# Mutating a minibinder against ribonuclease VapC

The target is the bacterial ribonuclease VapC.

Target sequence: MNVVDSSGWLEYFADGPNAQFFAGAIEATDKLLVPAISVAEVFKRVLQQRSEDEALQAVALMRQGTMVELDFSLALHAAKLGHELKLPLADSIILATARAHDATLFTQDSDFEGIEGVQFISKQP

Starting binder: GLRLTREVFADYLNPEDLLEFFEEAAELAGENPEVRRVLAELREAAREVEEDPSIENKLEFYQIAVRLMGLFGEEHKDKIRALRERFRAELRR

Predicted structure:
């Protein structure tokens, strides 16, 4: 099972230098888990930088994976995990979602560098 | 697959142009009844966007488009890429 954070999704949609690192995890949609918070993050970023149609196209593609909602139990686990690892709240929710499903988290956000269960690639300039 | 859908979406940023693309792409599937049914759903979703371009109506259109693209098997993949390239050339005129 694979999880991709918003940094990886945005790289994939932009067909950026690291897009291939994320393509395997994203395009295997039967193994792809999508935290609901990543939908919000991607939609907001694409809406701000491009257009509403492009943002809707992006989230329609994300929905081809399995959506994972933030339920009460996951929210508590995420808060504890973020406290222990000193992660921003959104990052802690994404990591907790991946761990709850024994999934690998793919990212280019340095907040995740060195964390167990994470495949990290450095963002290209 | 999802990669080909991403590539098509990058070329067509509105429901009207995407519907035109899918009208031609559906001819590649002949009389496949599932393709025809989903294309009819896409036409209706396009009409709903014209009447009310809300987030909900646009999202419905794009989700049907993703589903329709998923109905084209590997045997149509190269033909769909060729159609995409032809439409790109026409749009640049």
């Amino acid at each position: 099972m694979n999880v991709v954070d918003s940094s990886g999704w945005l790289e994939y949609f932009a067909d950026g230098p690291n897009a291939q690192f994320f393509a395997g995890a994203i395009e295997a949609t039967d193994k792809l888990l999508v935290p609901a918070i990543s939908v919000a993050e991607v939609f907001k970023r694409v809406l701000q930088q491009r257009s509403e149609d492009e943002a809707l196209q992006a989230v329609a593609l994300m929905r081809q994976g399995t959506m994972v909602e933030l339920d009460f139990s996951l929210a508590l686990h995420a808060a504890k995990l973020g406290h222990e690892l000193k992660l921003p709240l959104a990052d802690s929710i994404i990591l907790a979602t991946a761990r709850a499903h024994d999934a690998t988290l793919f990212t280019q956000d340095s907040d995740f560098e060195g964390i167990e269960g994470v495949q990290f690639i450095s963002k290209q300039p | 697959g999802l990669r080909l859908t991403r590539e098509v979406f990058a070329d067509y940023l509105n429901p009207e142009d995407l519907l035109e693309f899918f009208e031609e792409a559906a001819e590649l599937a002949g009389e496949n009844p599932e393709v025809r049914r989903v294309l009819a759903e896409l036409r209706e979703a396009a009409r709903e966007v014209e009447e009310d371009p809300s987030i909900e109506n646009k999202l419905e259109f794009y989700q049907i488009a993703v589903r329709l693209m998923g109905l084209f098997g590997e045997e149509h993949k190269d033909k769909i890429r060729a159609l995409r390239e032809r439409f790109r050339a026409e749009l640049r005129r």

All structures and binding changes described here are computed predictions, not laboratory measurements.

## Step 1: Leu2Pro + Leu59Val

The predicted binding call for Leu2Pro + Leu59Val is a loss. In the binder's first helix, Leu2 rests against target Tyr12, Leu61 and Gln64, whereas proline reaches only Glu27. In its fourth helix, the shorter Val59 keeps target Leu56 but loses Ala60. Reduced hydrophobic packing may be the cost. The starting design remains the parent, the best design so far and the base for the next step.

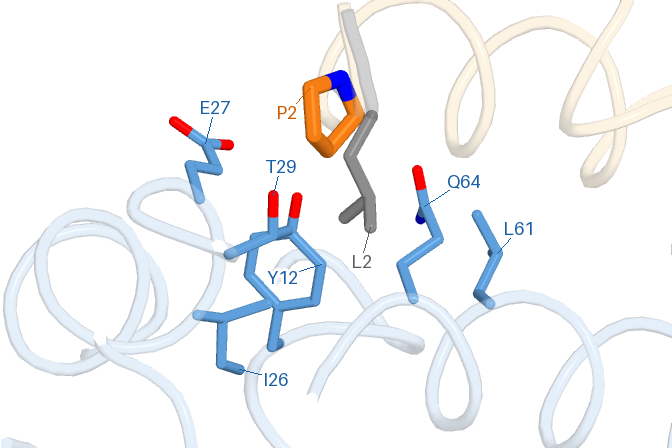
Leu2Pro near target Tyr12, Glu27 and Leu61, with the old side chain gray, the new one orange and target residues blue. These views use one predicted model apiece and draw its polar contacts as dashes; some don't hold up in repeat predictions, and the text doesn't count them.

## Step 2: Arg3Lys + Ile55Leu + Tyr62Arg

Modeling suggests that the binder loses much of its affinity with these mutations. Lys3 drops arginine's salt bridge to target Glu27. Arg62 hydrogen-bonds to target Gln57 but gives up tyrosine's hold on Asp53 and Leu56. These losses probably outweigh Leu55's added contact with target Leu56.

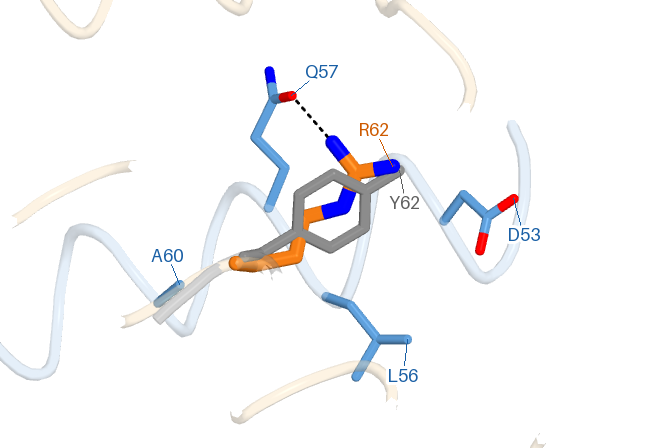
Tyr62Arg beside target Asp53, Leu56 and Gln57.

## Step 3: Leu2Trp + Phe9Ser + Asn14Glu

In the prediction, this trio renders the binder far less sticky toward the target. Ser9 loses the phenyl ring's packing against target Gln57 and Leu61, while Glu14, in a loop, brings a like charge near target Asp53. The binder shifts, with Trp2 landing on target Phe13, Val46 and Arg50.

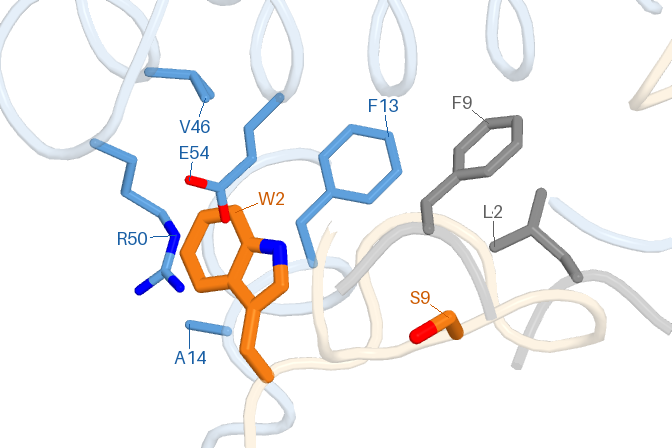
Leu2Trp + Phe9Ser near target Phe13, Val46 and Arg50, with the old binder overlaid on the new pose.

## Step 4: Leu13Val + Ala29Val + Val35Ile

The computed binding call here is a gain. The binder's loop residue 13 touches target Glu54 both before and after, and positions 29 and 35, in the second and third helices, make no lasting target contact. Elsewhere, binder Leu2 trades target Leu61 for Ile26. The contacts do not clearly explain the gain. All three mutations carry forward into the new parent.

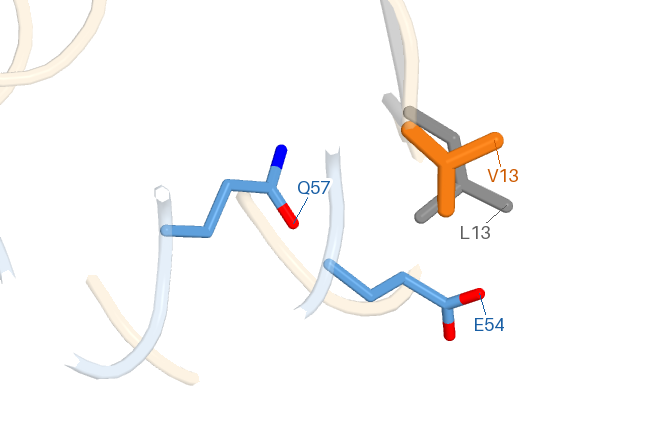
Leu13Val beside target Glu54 and Gln57.

## Step 5: Leu2Ile + Arg6Asn

Modeling suggests that the binder roughly retains its affinity. Arg6, in the first helix, forms a salt bridge with target Asp15 and a hydrogen bond to the backbone of target Tyr12. Asn6 bonds to the backbone of target Phe13 instead, and both new residues touch target Leu61, which may compensate for the lost bridge. The parent stays unchanged.

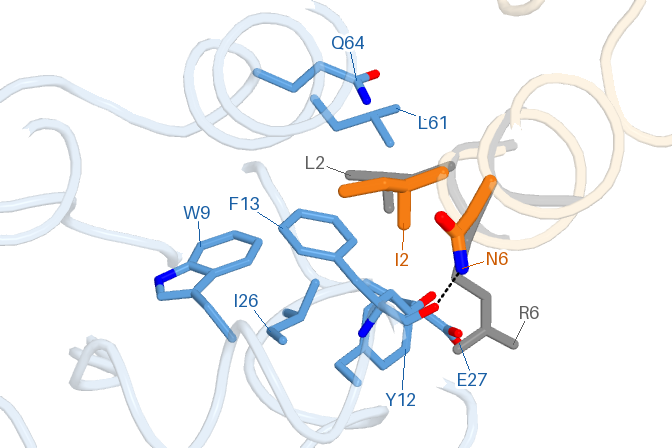
Leu2Ile + Arg6Asn near target Tyr12, Phe13, Ile26 and Leu61.

## Step 6: Arg6Ile + Ile55Tyr + Lys58Ser

These mutations are predicted to make the binder far less sticky. Ile6 cannot supply arginine's polar bonds, and in the fourth helix Ser58 loses lysine's salt bridges to target Glu52 and Asp53. Tyr55 adds packing with target Phe43 and a hydrogen bond to Glu52, apparently too little to replace the charge pairing.

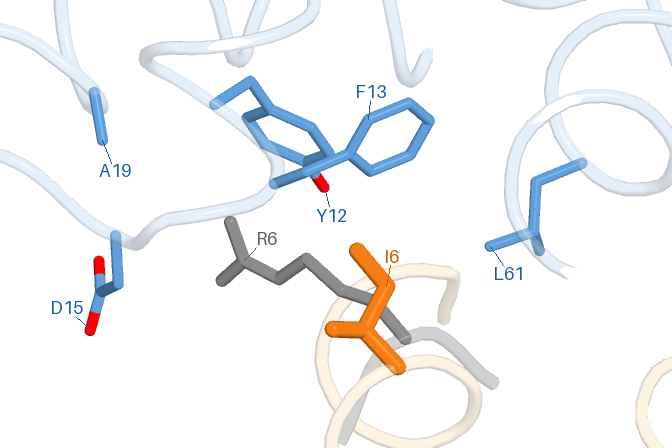
Arg6Ile beside target Tyr12, Phe13 and Asp15.

## Step 7: Phe9Val + Ile55Ala

The predicted call for Phe9Val + Ile55Ala is a large loss of binding. Val9 still meets target Gln57 but no longer reaches Leu61, and Ala55 touches target Leu56 instead of Glu52. Both side chains shrink, plausibly leaving the interface less well filled.

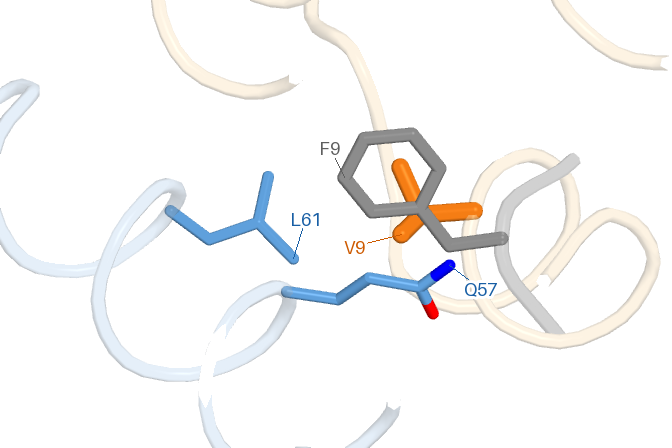
Phe9Val beside target Gln57 and Leu61.

## Step 8: Arg6Leu + Ile55Tyr

Modeling suggests that this pair lowers affinity. Leu6 lies against target Tyr12, Phe13 and Leu61, but the salt bridges to target Asp15 and Glu27 disappear. Tyr55 repeats its contacts from step 6. The milder loss here may reflect keeping binder Lys58, although position 6 also differs.

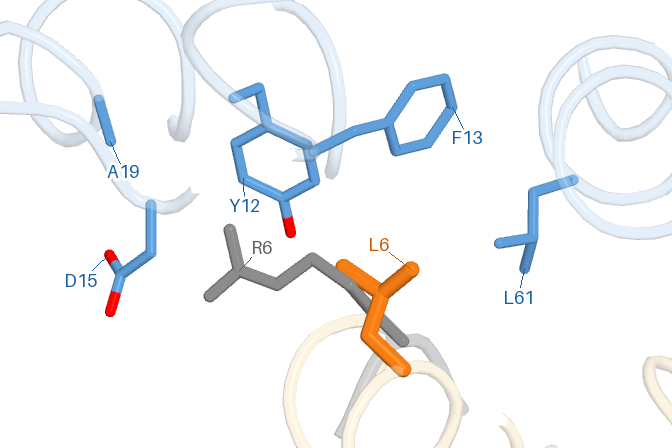
Arg6Leu near target Tyr12, Phe13, Asp15 and Leu61.

## Step 9: Leu2Arg + Lys58Arg

As modeled, Leu2Arg + Lys58Arg leaves the binder much less sticky. Arg2 only grazes target Tyr12, where leucine nestled against both Tyr12 and Ile26. Arg58 preserves the salt bridges to target Glu52 and Asp53, so the likelier cause is the charge at hydrophobic position 2.

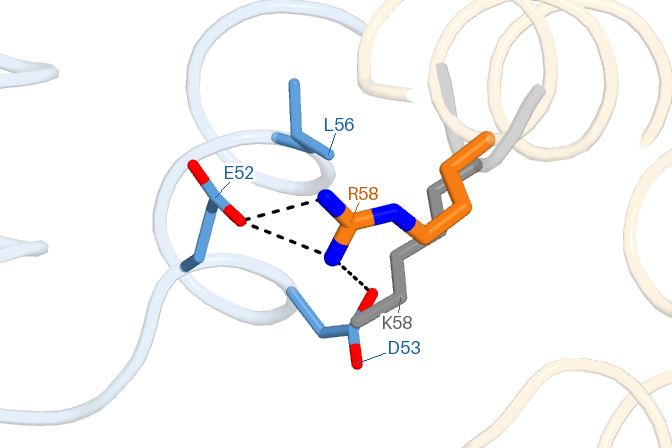
Lys58Arg beside target Glu52, Asp53 and Leu56.

## Step 10: Leu2Tyr + Lys58Leu + Val66Leu

The computed binding call is a large loss. Tyr2 exchanges target Ile26 for Glu27, and Leu66, in the fourth helix, exchanges target Gln64 for Leu61. Leu58 still touches target Leu56 but has no charge to pair with Glu52 and Asp53, a probable contributor.

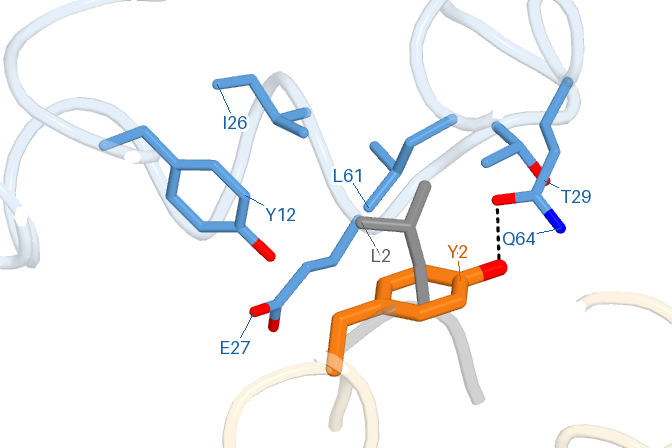
Leu2Tyr near target Tyr12, Ile26 and Glu27.

## Step 11: Arg6Val + Phe9Tyr + Ile55Glu

Modeling suggests a steep fall in affinity. The binder cannot be placed reliably, so its new contacts are unknown. Chemically, Val6 cannot form a salt bridge with target Asp15, and Glu55 might repel target Glu52.

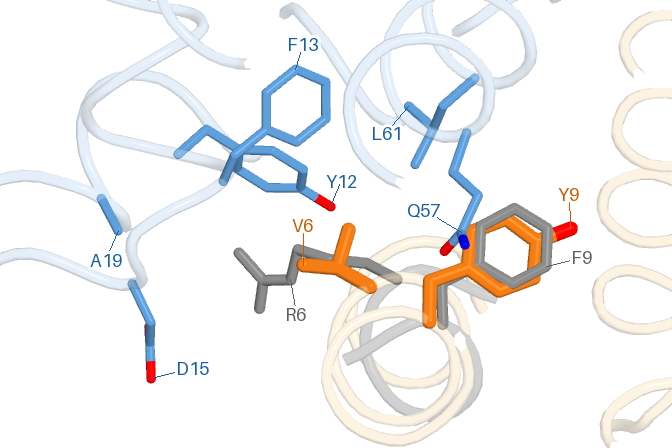
Arg6Val + Phe9Tyr with target Tyr12, Asp15, Gln57 and Leu61.

## Step 12: Val13Thr + Lys58Arg

In the prediction, Val13Thr + Lys58Arg renders the binder stickier. Thr13 keeps the contact with target Glu54, and its hydroxyl may suit that acidic neighbor. Arg58 keeps both salt bridges and packs against target Glu52 rather than Asp53. Binder Leu2 and Leu59 regain target Leu61 and Ala60, respectively. Neither mutation is tested alone, so the credit belongs to the pair, and this design becomes the parent.

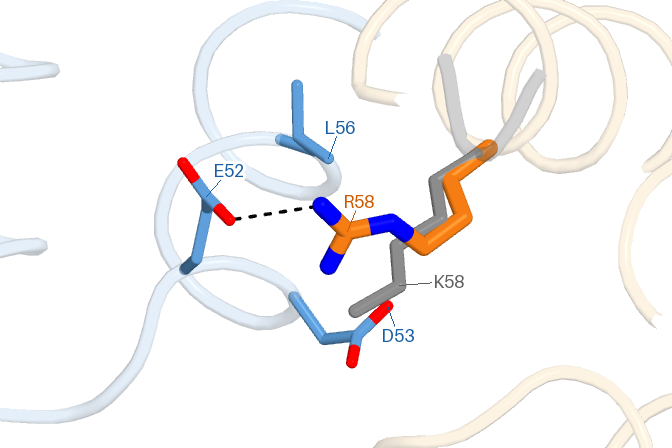
Lys58Arg with target Glu52, Asp53 and Leu56.

## Step 13: Leu2His + Phe9Ser + Leu59Glu

The predicted binding call for this trio is a large loss. His2 and Ser9 make no stable target contact, and the binder changes position. Glu59 gains a salt bridge to target Arg63, which seemingly cannot replace two hydrophobic anchors around target Leu61.

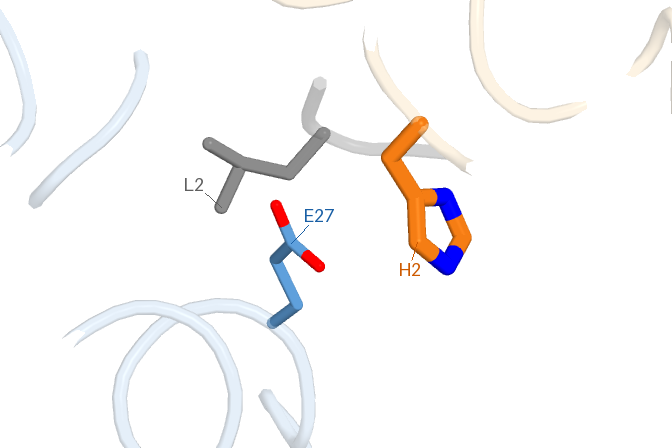
Leu2His and target Glu27, with the old binder overlaid on the new pose.

## Step 14: Leu2Pro + Lys77Phe

Modeling suggests that the binder loses affinity. Pro2 again touches only target Glu27, abandoning Tyr12, Ile26 and Leu61. Position 77, in the fifth helix, has no persistent target contact with either side chain, which points to proline as the likelier cause.

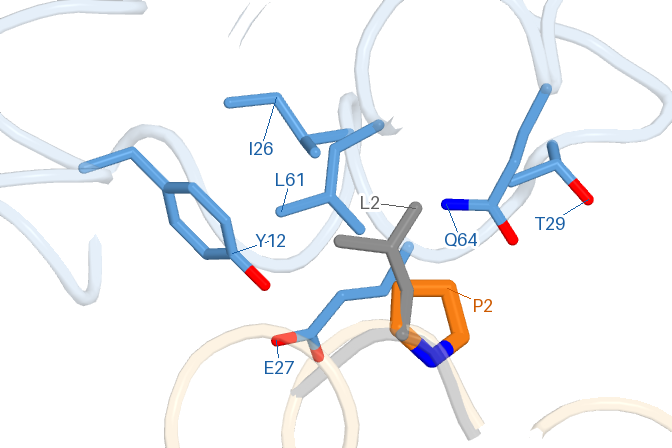
Leu2Pro near target Tyr12, Ile26, Glu27 and Leu61.

## Step 15: Leu2Phe + Thr13Tyr + Ile55Val

These mutations are expected to leave the binder less sticky. Phe2 keeps leucine's partners and adds target Trp9, Glu27, Thr29 and Gln64, while Tyr13 stays against target Glu54. Val55, however, only brushes target Glu52. The contacts do not settle the cause, but wider contact at one position clearly does not guarantee a better prediction.

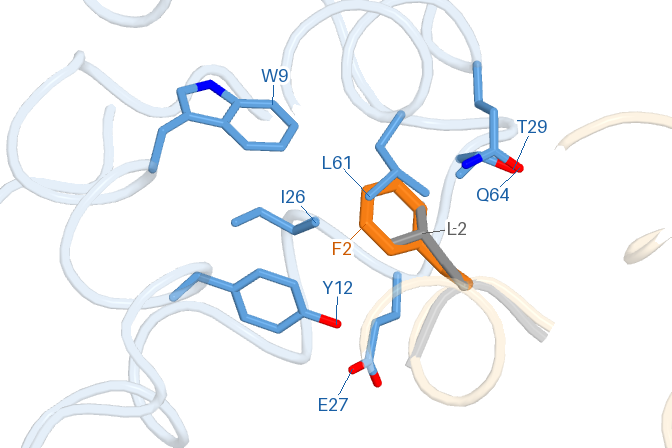
Leu2Phe among target Trp9, Tyr12, Ile26 and Leu61.

## Step 16: Arg6Ile + Phe9Gly

The computed binding call for Arg6Ile + Phe9Gly is a large loss. Ile6 lets go of target Tyr12 and Asp15, and Gly9 has no side chain to cover target Gln57 and Leu61. The binder shifts and its Leu2 loses its usual partners, suggesting that these first-helix anchors work together.

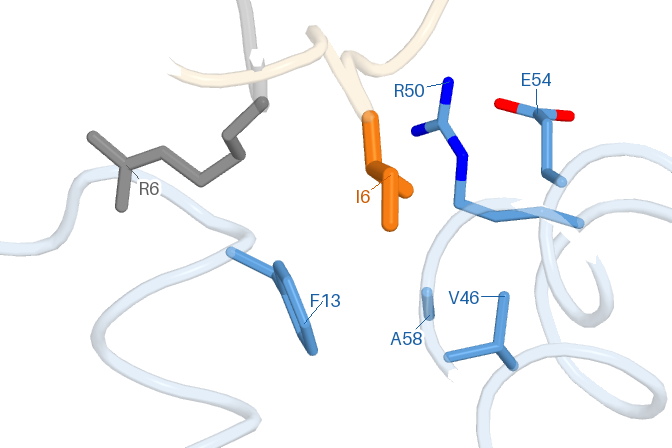
Arg6Ile with target Phe13, Val46 and Arg50, the old binder overlaid on the new pose.

## The resulting design

The best design is the parent from step 12, predicted to bind far better than the start and with a confidently modeled interface. It carries Leu13Thr + Ala29Val + Val35Ile + Lys58Arg.

Final binder: GLRLTREVFADYTNPEDLLEFFEEAAELVGENPEIRRVLAELREAAREVEEDPSIENRLEFYQIAVRLMGLFGEEHKDKIRALRERFRAELRR

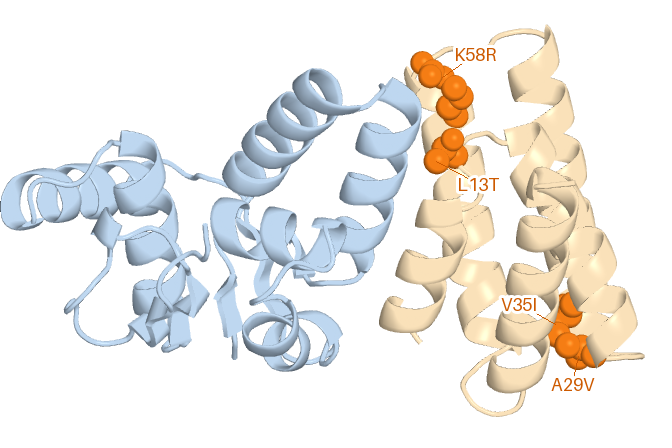
The final complex, with the target pale blue, the binder pale orange and side chains that differ from the start as orange spheres.

## What VapC wants from a binder

The predictions favor hydrophobic packing around target Leu56, Ala60 and Leu61, flanked by positive charges that meet the target's acidic residues. Every step combines mutations, so the preferences at individual positions are inferences.

On the binder's first helix, they favor leucine or isoleucine at position 2, near target Ile26 and Leu61, and phenylalanine at 9, across target Gln57 and Leu61. Arginines at 3 and 6 pair with target Glu27 and Asp15, although asparagine, which also bonds to the target backbone, appears tolerable at 6. In the following loop, a small branched residue at 13 seems to suit target Glu54.

On the fourth helix, they favor isoleucine at 55, a positive charge at 58 for target Glu52 and Asp53, and tyrosine at 62 to hydrogen-bond with target Asp53. Binder Leu59, Gln63 and Val66 complete the packing around target Ala60.

The changes to avoid, on these predictions, are proline, arginine or aromatic rings at position 2, purely hydrophobic residues at 6, smaller side chains at 9 and neutral ones at 58.